# Refining a minibinder against a Flavobacterium GLPGLI family protein

The target is a GLPGLI family protein from Flavobacterium, or possibly one domain of it.

Target sequence: MRKILLLMIMVSNFVFSQNKDYYTLEKKGNKYPKIVRYVFLNNGDKIIQDRNIIFFNIKNQRFKYIKNYHKTDTCSFSSLKKIKIITIDQLIKDEYKEHLKRTKENNLKIPAPLNHYNSKVFIIEKVSSEKIIKYEVEWIYSID

The site combines a helix carrying both greasy and charged side chains with nearby loops and a little strand. Facing it is a helical minibinder of 64 residues.

Starting binder: MRPTLEELIRRARELGSEEARQLIAYMRQVKRAGYLDQSPELQRFFLEMFAEQIERLAEEARAR

Co-folded model of the target and the binder:
């Protein structure tokens, strides 16, 4: 009789845990470190909303820089030889693959939302033949 | 001719399995993020991947 009661309690807890798998991943937050990724602005748009906010639009993706919250680094163009710069399409593929990997590793029945949180993105702006600016940015998930 | 995302969602829904429902959730997230409108290559990447997974799930259902 006592063993049957303990089994029923364990089964009930297991069922409730499965129903919360999606939210458990969100509450765990930054379980995985962000992967640093560099993307050239190139033909994208730089939109200054006010003195403190810059939006970068590259194809259908949007990135936000906030002065005094996000970091910038002004350096020589030659410094790019030491970093891997990827395309916007490759950024999307890499983020999606990492999202699937982490979803599978956590045994989630429903995928965590695509909120771009596996990537730490820097946008690179060429300001002259010799100088670039690297902007730490927030990669915005929803454009709606 | 490659099927549209909406056609793939309908095919997955007809399978009725939990794996098919998970795949539908992925397909909807990809649409919401605008990934299918980035480039023809990226659109092909996602649509082909989803179509392959739907075919695999359909074959598994028939083998039961």
């Amino acid at each position: 009789m006592r063993k049957i009661l303990l089994l029923m309690i364990m089964v009930s807890n297991f069922v409730f845990s499965q129903n919360k798998d999606y939210y458990t991943l969100e509450k765990k937050g930054n379980k995985y470190p962000k992967i640093v990724r560099y993307v050239f602005l190139n033909n994208g748009d730089k939109i200054i909303q006010d003195r403190n906010i810059i939006f970068f639009n590259i194809k259908n993706q949007r990135f936000k820089y906030i002065k005094n919250y996000h970091k910038t680094d002004t350096c020589s163009f030659s410094s790019l030889k030491k970093i891997k710069i990827i395309t916007i399409d490759q950024l999307i593929k890499d983020e999606y693959k990492e999202h699937l990997k982490r979803t599978k590793e956590n045994n989630l029945k429903i995928p965590a939302p695509l909120n771009h949180y596996n990537s730490k993105v820097f946008i690179i702006e060429k300001v002259s033949s010799e100088k670039i600016i690297k902007y730490e940015v927030e990669w915005i998930y929803s454009i709606d | 001719m490659r099927p549209t995302l909406e056609e793939l969602i309908r095919r997955a829904r007809e399978l009725g399995s939990e794996e098919a429902r998970q795949l539908i959730a992925y397909m909807r997230q990809v649409k919401r993020a605008g990934y299918l409108d980035q480039s023809p290559e990226l659109q092909r990447f996602f649509l082909e991947m989803f179509a392959e997974q739907i075919e695999r799930l359909a074959e598994e259902a028939r083998a039961r």

Every structure here is computed, and each mutation's effect is judged from the modelled interface, with nothing measured in the lab. Each round mutates the working design, meaning the best so far, and is compared with it.

## Round 1: Tyr26His

What happens when a tyrosine in the binder's second helix becomes histidine?

Prediction: Computed binding goes up sharply, and Tyr26His enters the working design. The tyrosine rests against the target's Pro111. Histidine keeps that contact while also touching and hydrogen-bonding to target Tyr96, and binder Met49 reaches target Leu100. The smaller ring probably puts a polar group where Tyr96 can use it.

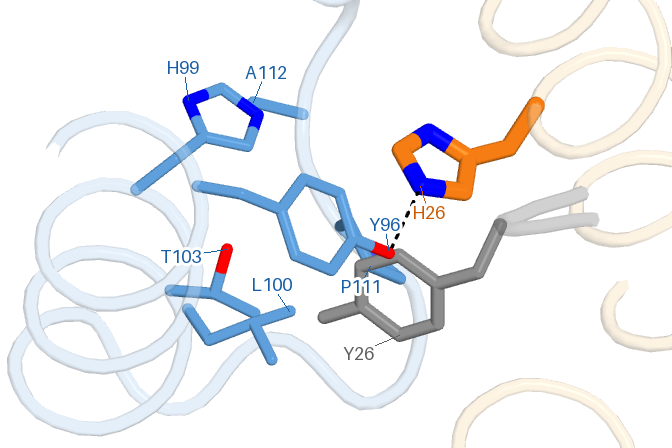
Tyr26His near target Tyr96 and Pro111, with the old side chain gray, the new one orange and target residues blue. The close-ups each come from a single predicted structure, whose polar contacts are dashed; the text follows the consensus of the predictions, so the two can differ.

## Round 2: Gln29Phe

How does an aromatic ring fare one turn further along?

Prediction: Gln29Phe is disfavored by the calculation, so glutamine stays. Its amide hydrogen-bonds to the target's Tyr141 and Leu114 backbone. Phenylalanine lies against target Pro113, Asn115 and Tyr141, but its ring cannot make those bonds, which likely explains the loss.

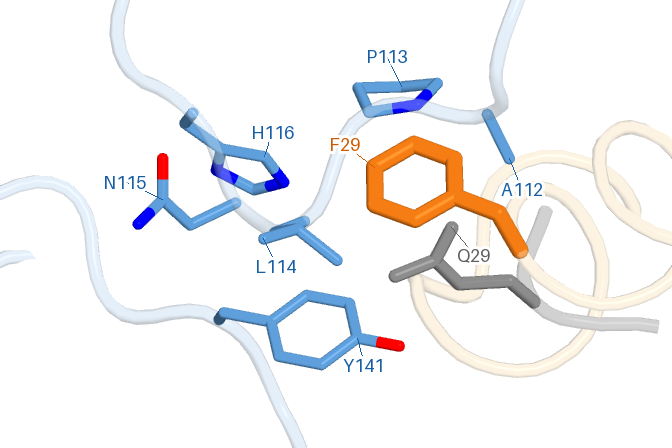
Gln29Phe beside target Pro113, Leu114, Asn115 and Tyr141.

## Round 3: Glu19Val and Ser39Thr

What do branched side chains do in the second helix and the following loop?

Prediction: With Glu19Val and Ser39Thr, computed binding goes down, and neither is kept. Valine touches target Lys109 but gives up the glutamate's salt bridge to it and contact with target Ile110. Threonine preserves the serine's hydrogen bond to target Asp89 while pressing against that residue. Either mutation could be responsible.

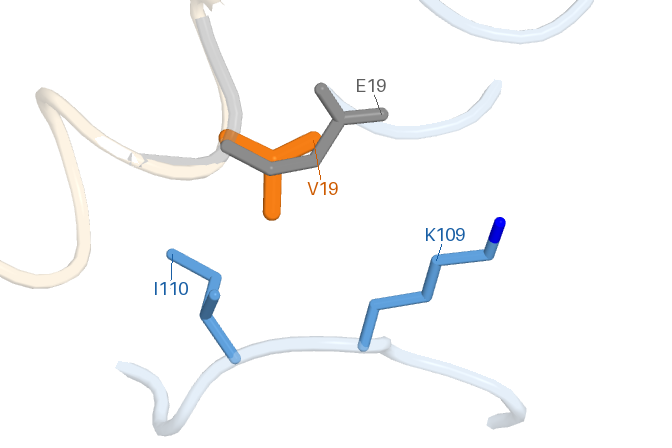
Glu19Val near target Lys109 and Ile110, with the old binder laid onto the new pose.

## Round 4: Leu42Asp

What if a leucine in the binder's third helix becomes an acid?

Prediction: The calculation disfavors Leu42Asp, and leucine remains. It nestles against the target's Asp89, Ile92 and Lys93. Aspartate forms a salt bridge with Lys93, but leaves Ile92 and brings negative charge close to Asp89, which loses its hydrogen bond to binder Ser39. Repulsion and lost hydrophobic contact seem to outweigh the new charge pair.

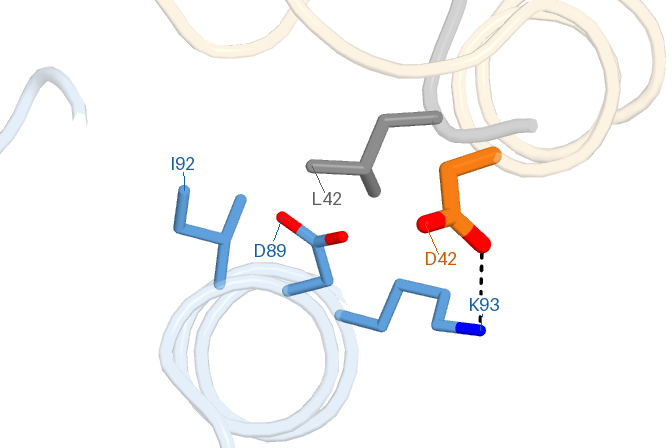
Leu42Asp among target Asp89, Ile92 and Lys93.

## Round 5: Glu60Asp

Does the length of an acid near the binder's end matter?

Prediction: Glu60Asp leaves computed binding about level and is not adopted. Glutamate only grazes target Lys109, whereas aspartate forms a salt bridge with it. Meanwhile, binder Arg56 loses its hydrogen bond to that lysine's backbone, so the changes may cancel.

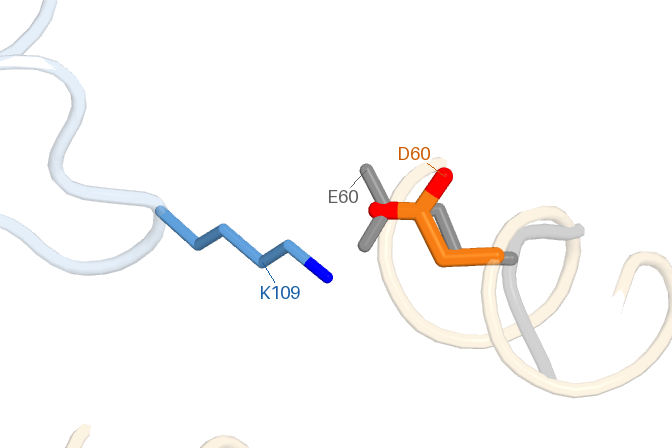
Glu60Asp beside target Lys109, with the old binder overlaid on the new pose.

## Round 6: Ala33Arg

How does a long, charged side chain fare at the end of the second helix?

Prediction: Ala33Arg is favored by the calculation and carried forward. Like alanine, arginine touches target Tyr141 and bonds through its backbone to target Gln61. It also reaches the target's Leu114 and Tyr117, hydrogen-bonding to the Leu114 backbone. That reach appears to repay some losses, including binder Tyr35's contacts with target Leu114 and His116.

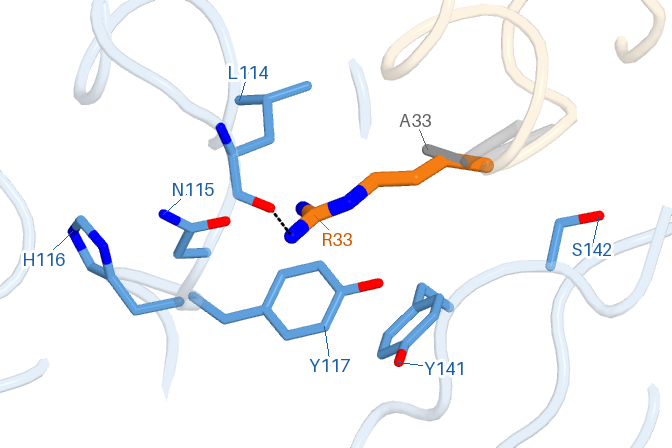
Ala33Arg near target Leu114, Tyr117 and Tyr141, with the old binder overlaid on the new pose.

## Round 7: Glu41Asp and Phe50Leu

What comes of shrinking two side chains in the third helix?

Prediction: Glu41Asp with Phe50Leu makes little computed difference, and the working design stands. Glu41 has no steady partner, while aspartate pairs with target Lys93 but sits near the like charge of target Asp89. Attraction and repulsion may balance. At position 50, either residue merely brushes target Tyr96.

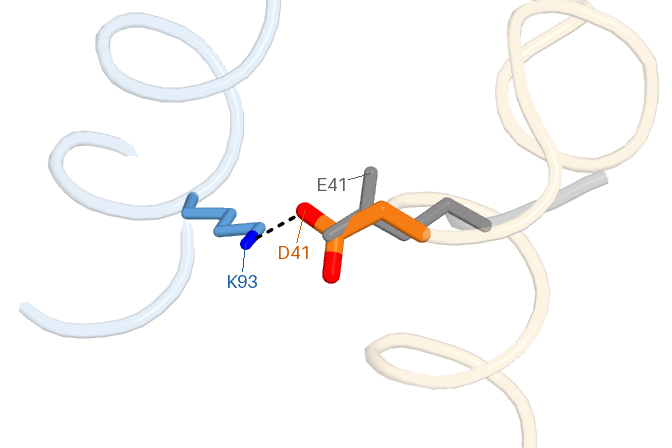
Glu41Asp beside target Lys93.

## Round 8: Tyr35His and Gln38Val

How does the loop between the second and third helices respond to smaller residues?

Prediction: Computed binding goes up with Tyr35His and Gln38Val, and both join the working design. Tyr35 leans on the target's Gln61 and Ile92. Histidine stays against Ile92, hydrogen-bonds to Gln61 and target Tyr117, and contacts target Trp139. Valine gives up the glutamine's hydrogen bonds to target Lys59 and Asn60 but still touches Lys59 and Ile92. The histidine's new bonds are a plausible cause, though neither mutation is tested alone.

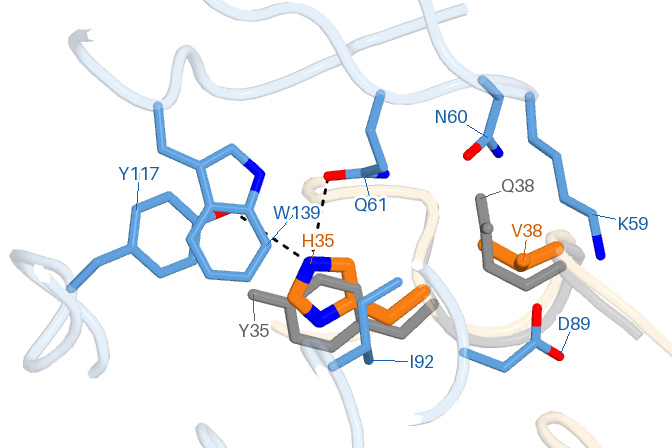
Tyr35His and Gln38Val among target Lys59, Gln61, Ile92, Tyr117 and Trp139.

## Round 9: Met49Leu

Does the shape of the greasy residue at binder position 49 matter?

Prediction: The calculation is indifferent to Met49Leu, so methionine stays. Both side chains lie against target Tyr96, suggesting that either provides enough hydrophobic surface.

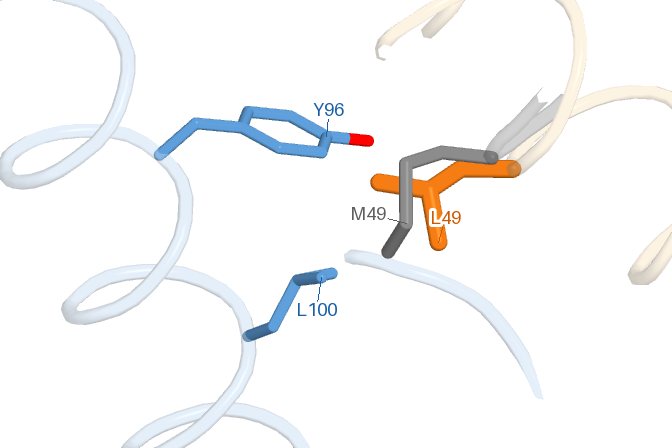
Met49Leu near target Tyr96 and Leu100.

## Round 10: Val30Ala and Leu57Glu

What happens when one hydrophobic residue shrinks and another takes a charge?

Prediction: Val30Ala with Leu57Glu is strongly disfavored, and both are dropped. Alanine loses the valine's faint contact with target Tyr96 and Leu114. Leu57 sits against target Ile110, whereas glutamate only skims target Lys109. Losing that hydrophobic pairing may be costly, but the effect of Val30Ala cannot be separated from it.

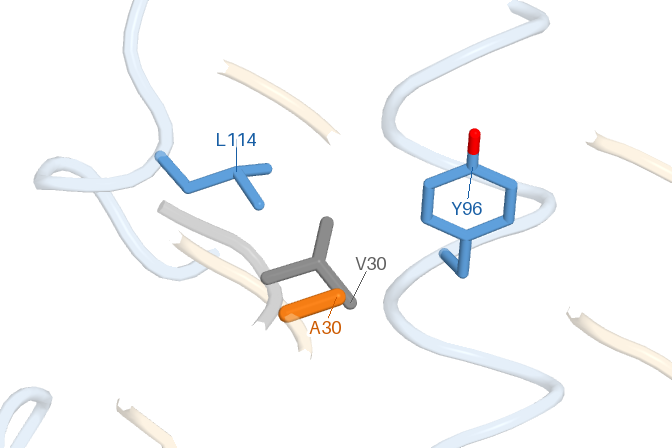
Val30Ala near target Tyr96 and Leu114.

## Round 11: Gly34Val and Glu60Asp

What if the loop's glycine gains a side chain while the acid at 60 shortens?

Prediction: Computed binding goes down for Gly34Val with Glu60Asp, so neither is kept. Valine touches target Ile92, but the glycine's backbone hydrogen bond to target Asn60 disappears, and binder His35 loses hold of target Ile92 and Tyr117. Here Glu60 has a salt bridge to target Lys109 that aspartate lacks. Since Glu60Asp alone is neutral in an earlier design, a disturbed loop is the likelier cause.

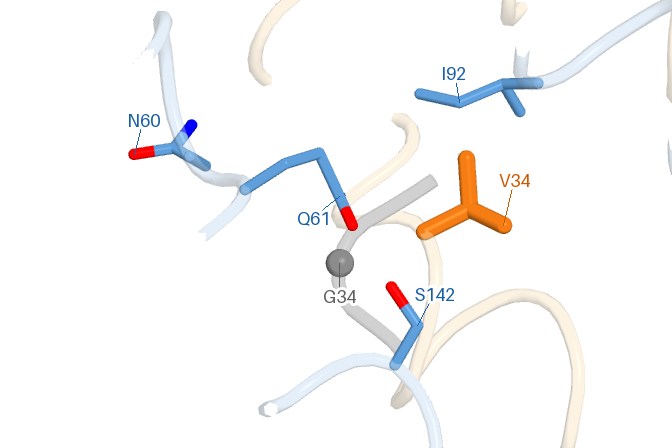
Gly34Val near target Asn60, Gln61 and Ile92.

## Round 12: Ser39Lys

How does a positive charge fare opposite the target's Asp89?

Prediction: Ser39Lys is disfavored by the calculation, and serine remains. Lysine replaces the hydrogen bond to Asp89 with a salt bridge, yet binder His26, Gln29 and Arg33 all lose their close fit against target Leu114. Accommodating the longer side chain may shift the binder.

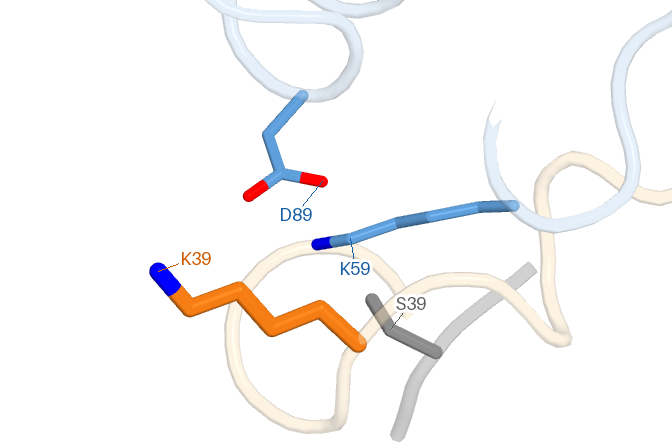
Ser39Lys near target Lys59 and Asp89.

## Round 13: Arg33Met

Does binder position 33 need its charge?

Prediction: Computed binding holds steady with Arg33Met, and arginine is retained. Methionine keeps the backbone bond to target Gln61 and touches target Tyr117 and Tyr141, but lacks the arginine's current hydrogen bond to the target's His116 backbone. The earlier gain over alanine may therefore owe more to size than to charge.

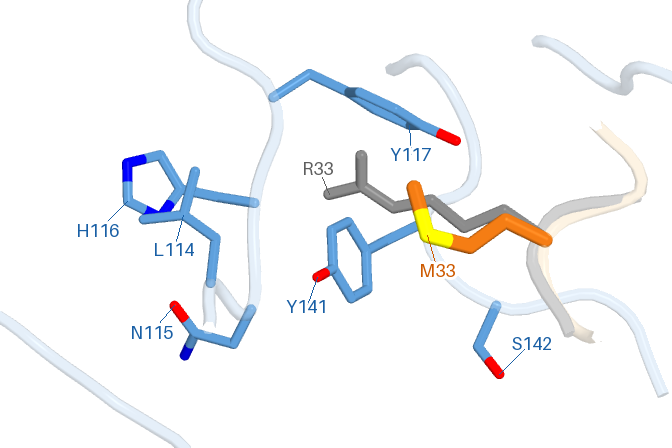
Arg33Met near target His116, Tyr117 and Tyr141.

## Round 14: Asp37Glu and Leu57Tyr

What do a longer loop acid and an aromatic ring in the third helix do together?

Prediction: Asp37Glu with Leu57Tyr sends computed binding far down, and the pair is discarded. Either acid has only glancing contact with target Asn60. Tyrosine loses the leucine's contact with target Ile110 and scarcely reaches target Lys109. As in round 10, binder His35 also parts from target Trp139, and binder Phe45 from target Tyr96. Replacing Leu57 is the common thread, though neither round isolates it.

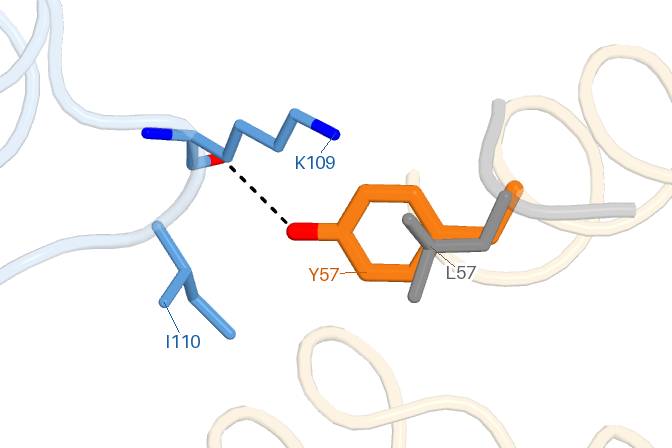
Leu57Tyr near target Lys109 and Ile110.

## Round 15: Glu60Asn

What if binder position 60 becomes neutral?

Prediction: Glu60Asn is neither favored nor disfavored, so glutamate stays. Asparagine loses the salt bridge to target Lys109 and finds no lasting partner, which suggests that the bridge contributes little.

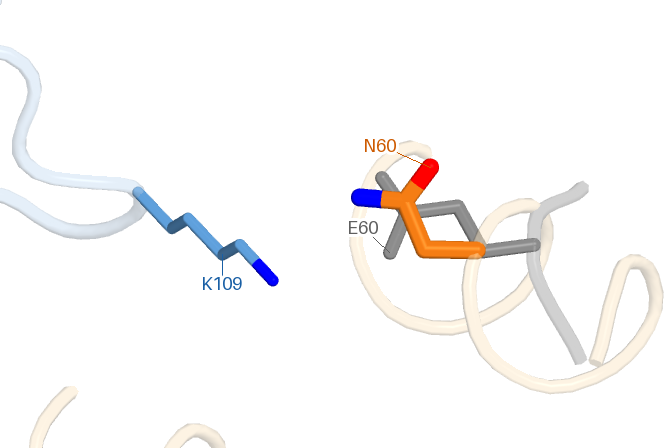
Glu60Asn beside target Lys109.

## Round 16: Arg33Ile

How does a branched hydrophobic residue compare with arginine?

Prediction: Arg33Ile gives about the same computed binding and is not taken up. Isoleucine keeps the backbone bond to target Gln61 and trades contacts with target Leu114, His116 and Tyr117 for Tyr141. Quite different side chains larger than alanine seem able to use this patch.

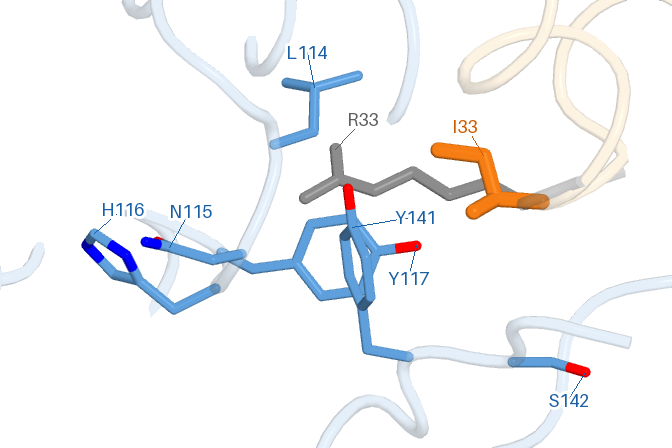
Arg33Ile near target Leu114, Tyr117 and Tyr141.

## Round 17: Glu19Asp

What does a shorter acid do at binder position 19?

Prediction: With Glu19Asp, computed binding is essentially unchanged, and the working design stands. Glutamate now only brushes target Lys109 and Ile110, while aspartate forms a salt bridge with the first and rests against the second. These closer contacts do not explain the flat result.

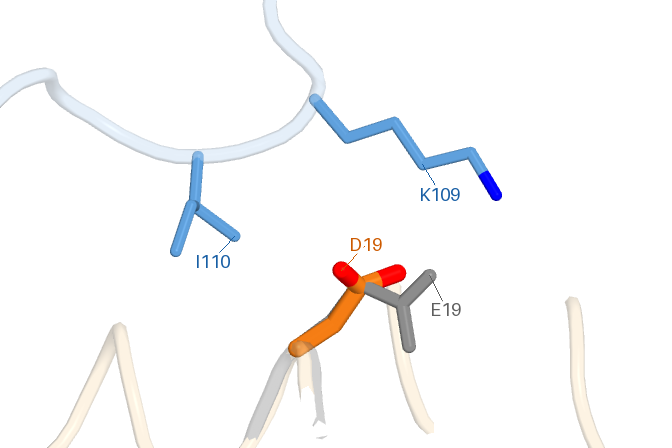
Glu19Asp near target Lys109 and Ile110.

## The final design

The best design comes from round 8 and carries Tyr26His, Ala33Arg, Tyr35His and Gln38Val. The calculation favors it over the start by a large margin, and its interface is predicted with confidence.

Final sequence: MRPTLEELIRRARELGSEEARQLIAHMRQVKRRGHLDVSPELQRFFLEMFAEQIERLAEEARAR

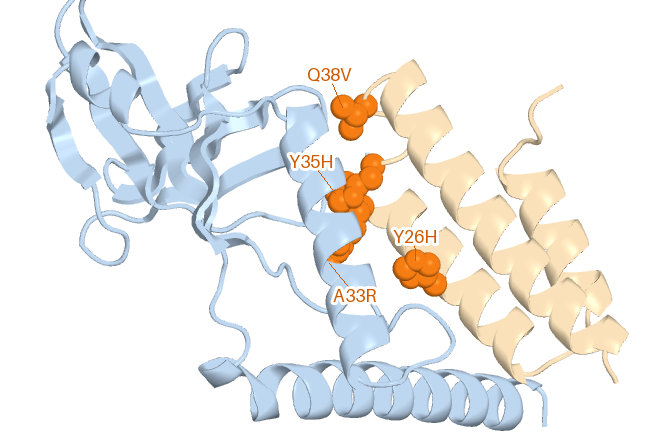
The final complex, with the target pale blue, the binder pale orange and side chains that differ from the start as orange spheres.

## What this target wants from a binder

The predictions favor well-placed hydrogen bonds around a hydrophobic contact surface. On the binder's second helix, that means histidine at 26 facing target Tyr96, glutamine at 29 bonding to the target's Leu114 backbone, and something larger than alanine at 33, where arginine, methionine and isoleucine fare alike. In the loop, they favor His35 together with Val38, along with small residues: glycine at 34 and serine at 39.

On the third helix, binder Leu42, Phe45, Phe46 and Met49 cover the target helix around Ile92, Lys93 and Tyr96. Leucine serves equally at 49, and those two phenylalanines are untested. Binder Leu57, against target Ile110, looks worth preserving, although the evidence comes from paired mutations.

The predictions disfavor an acid at 42, phenylalanine at 29, lysine at 39 and probably added bulk at 34. They also give little reason to chase salt bridges, since no round that introduces one at a mutated position improves computed binding.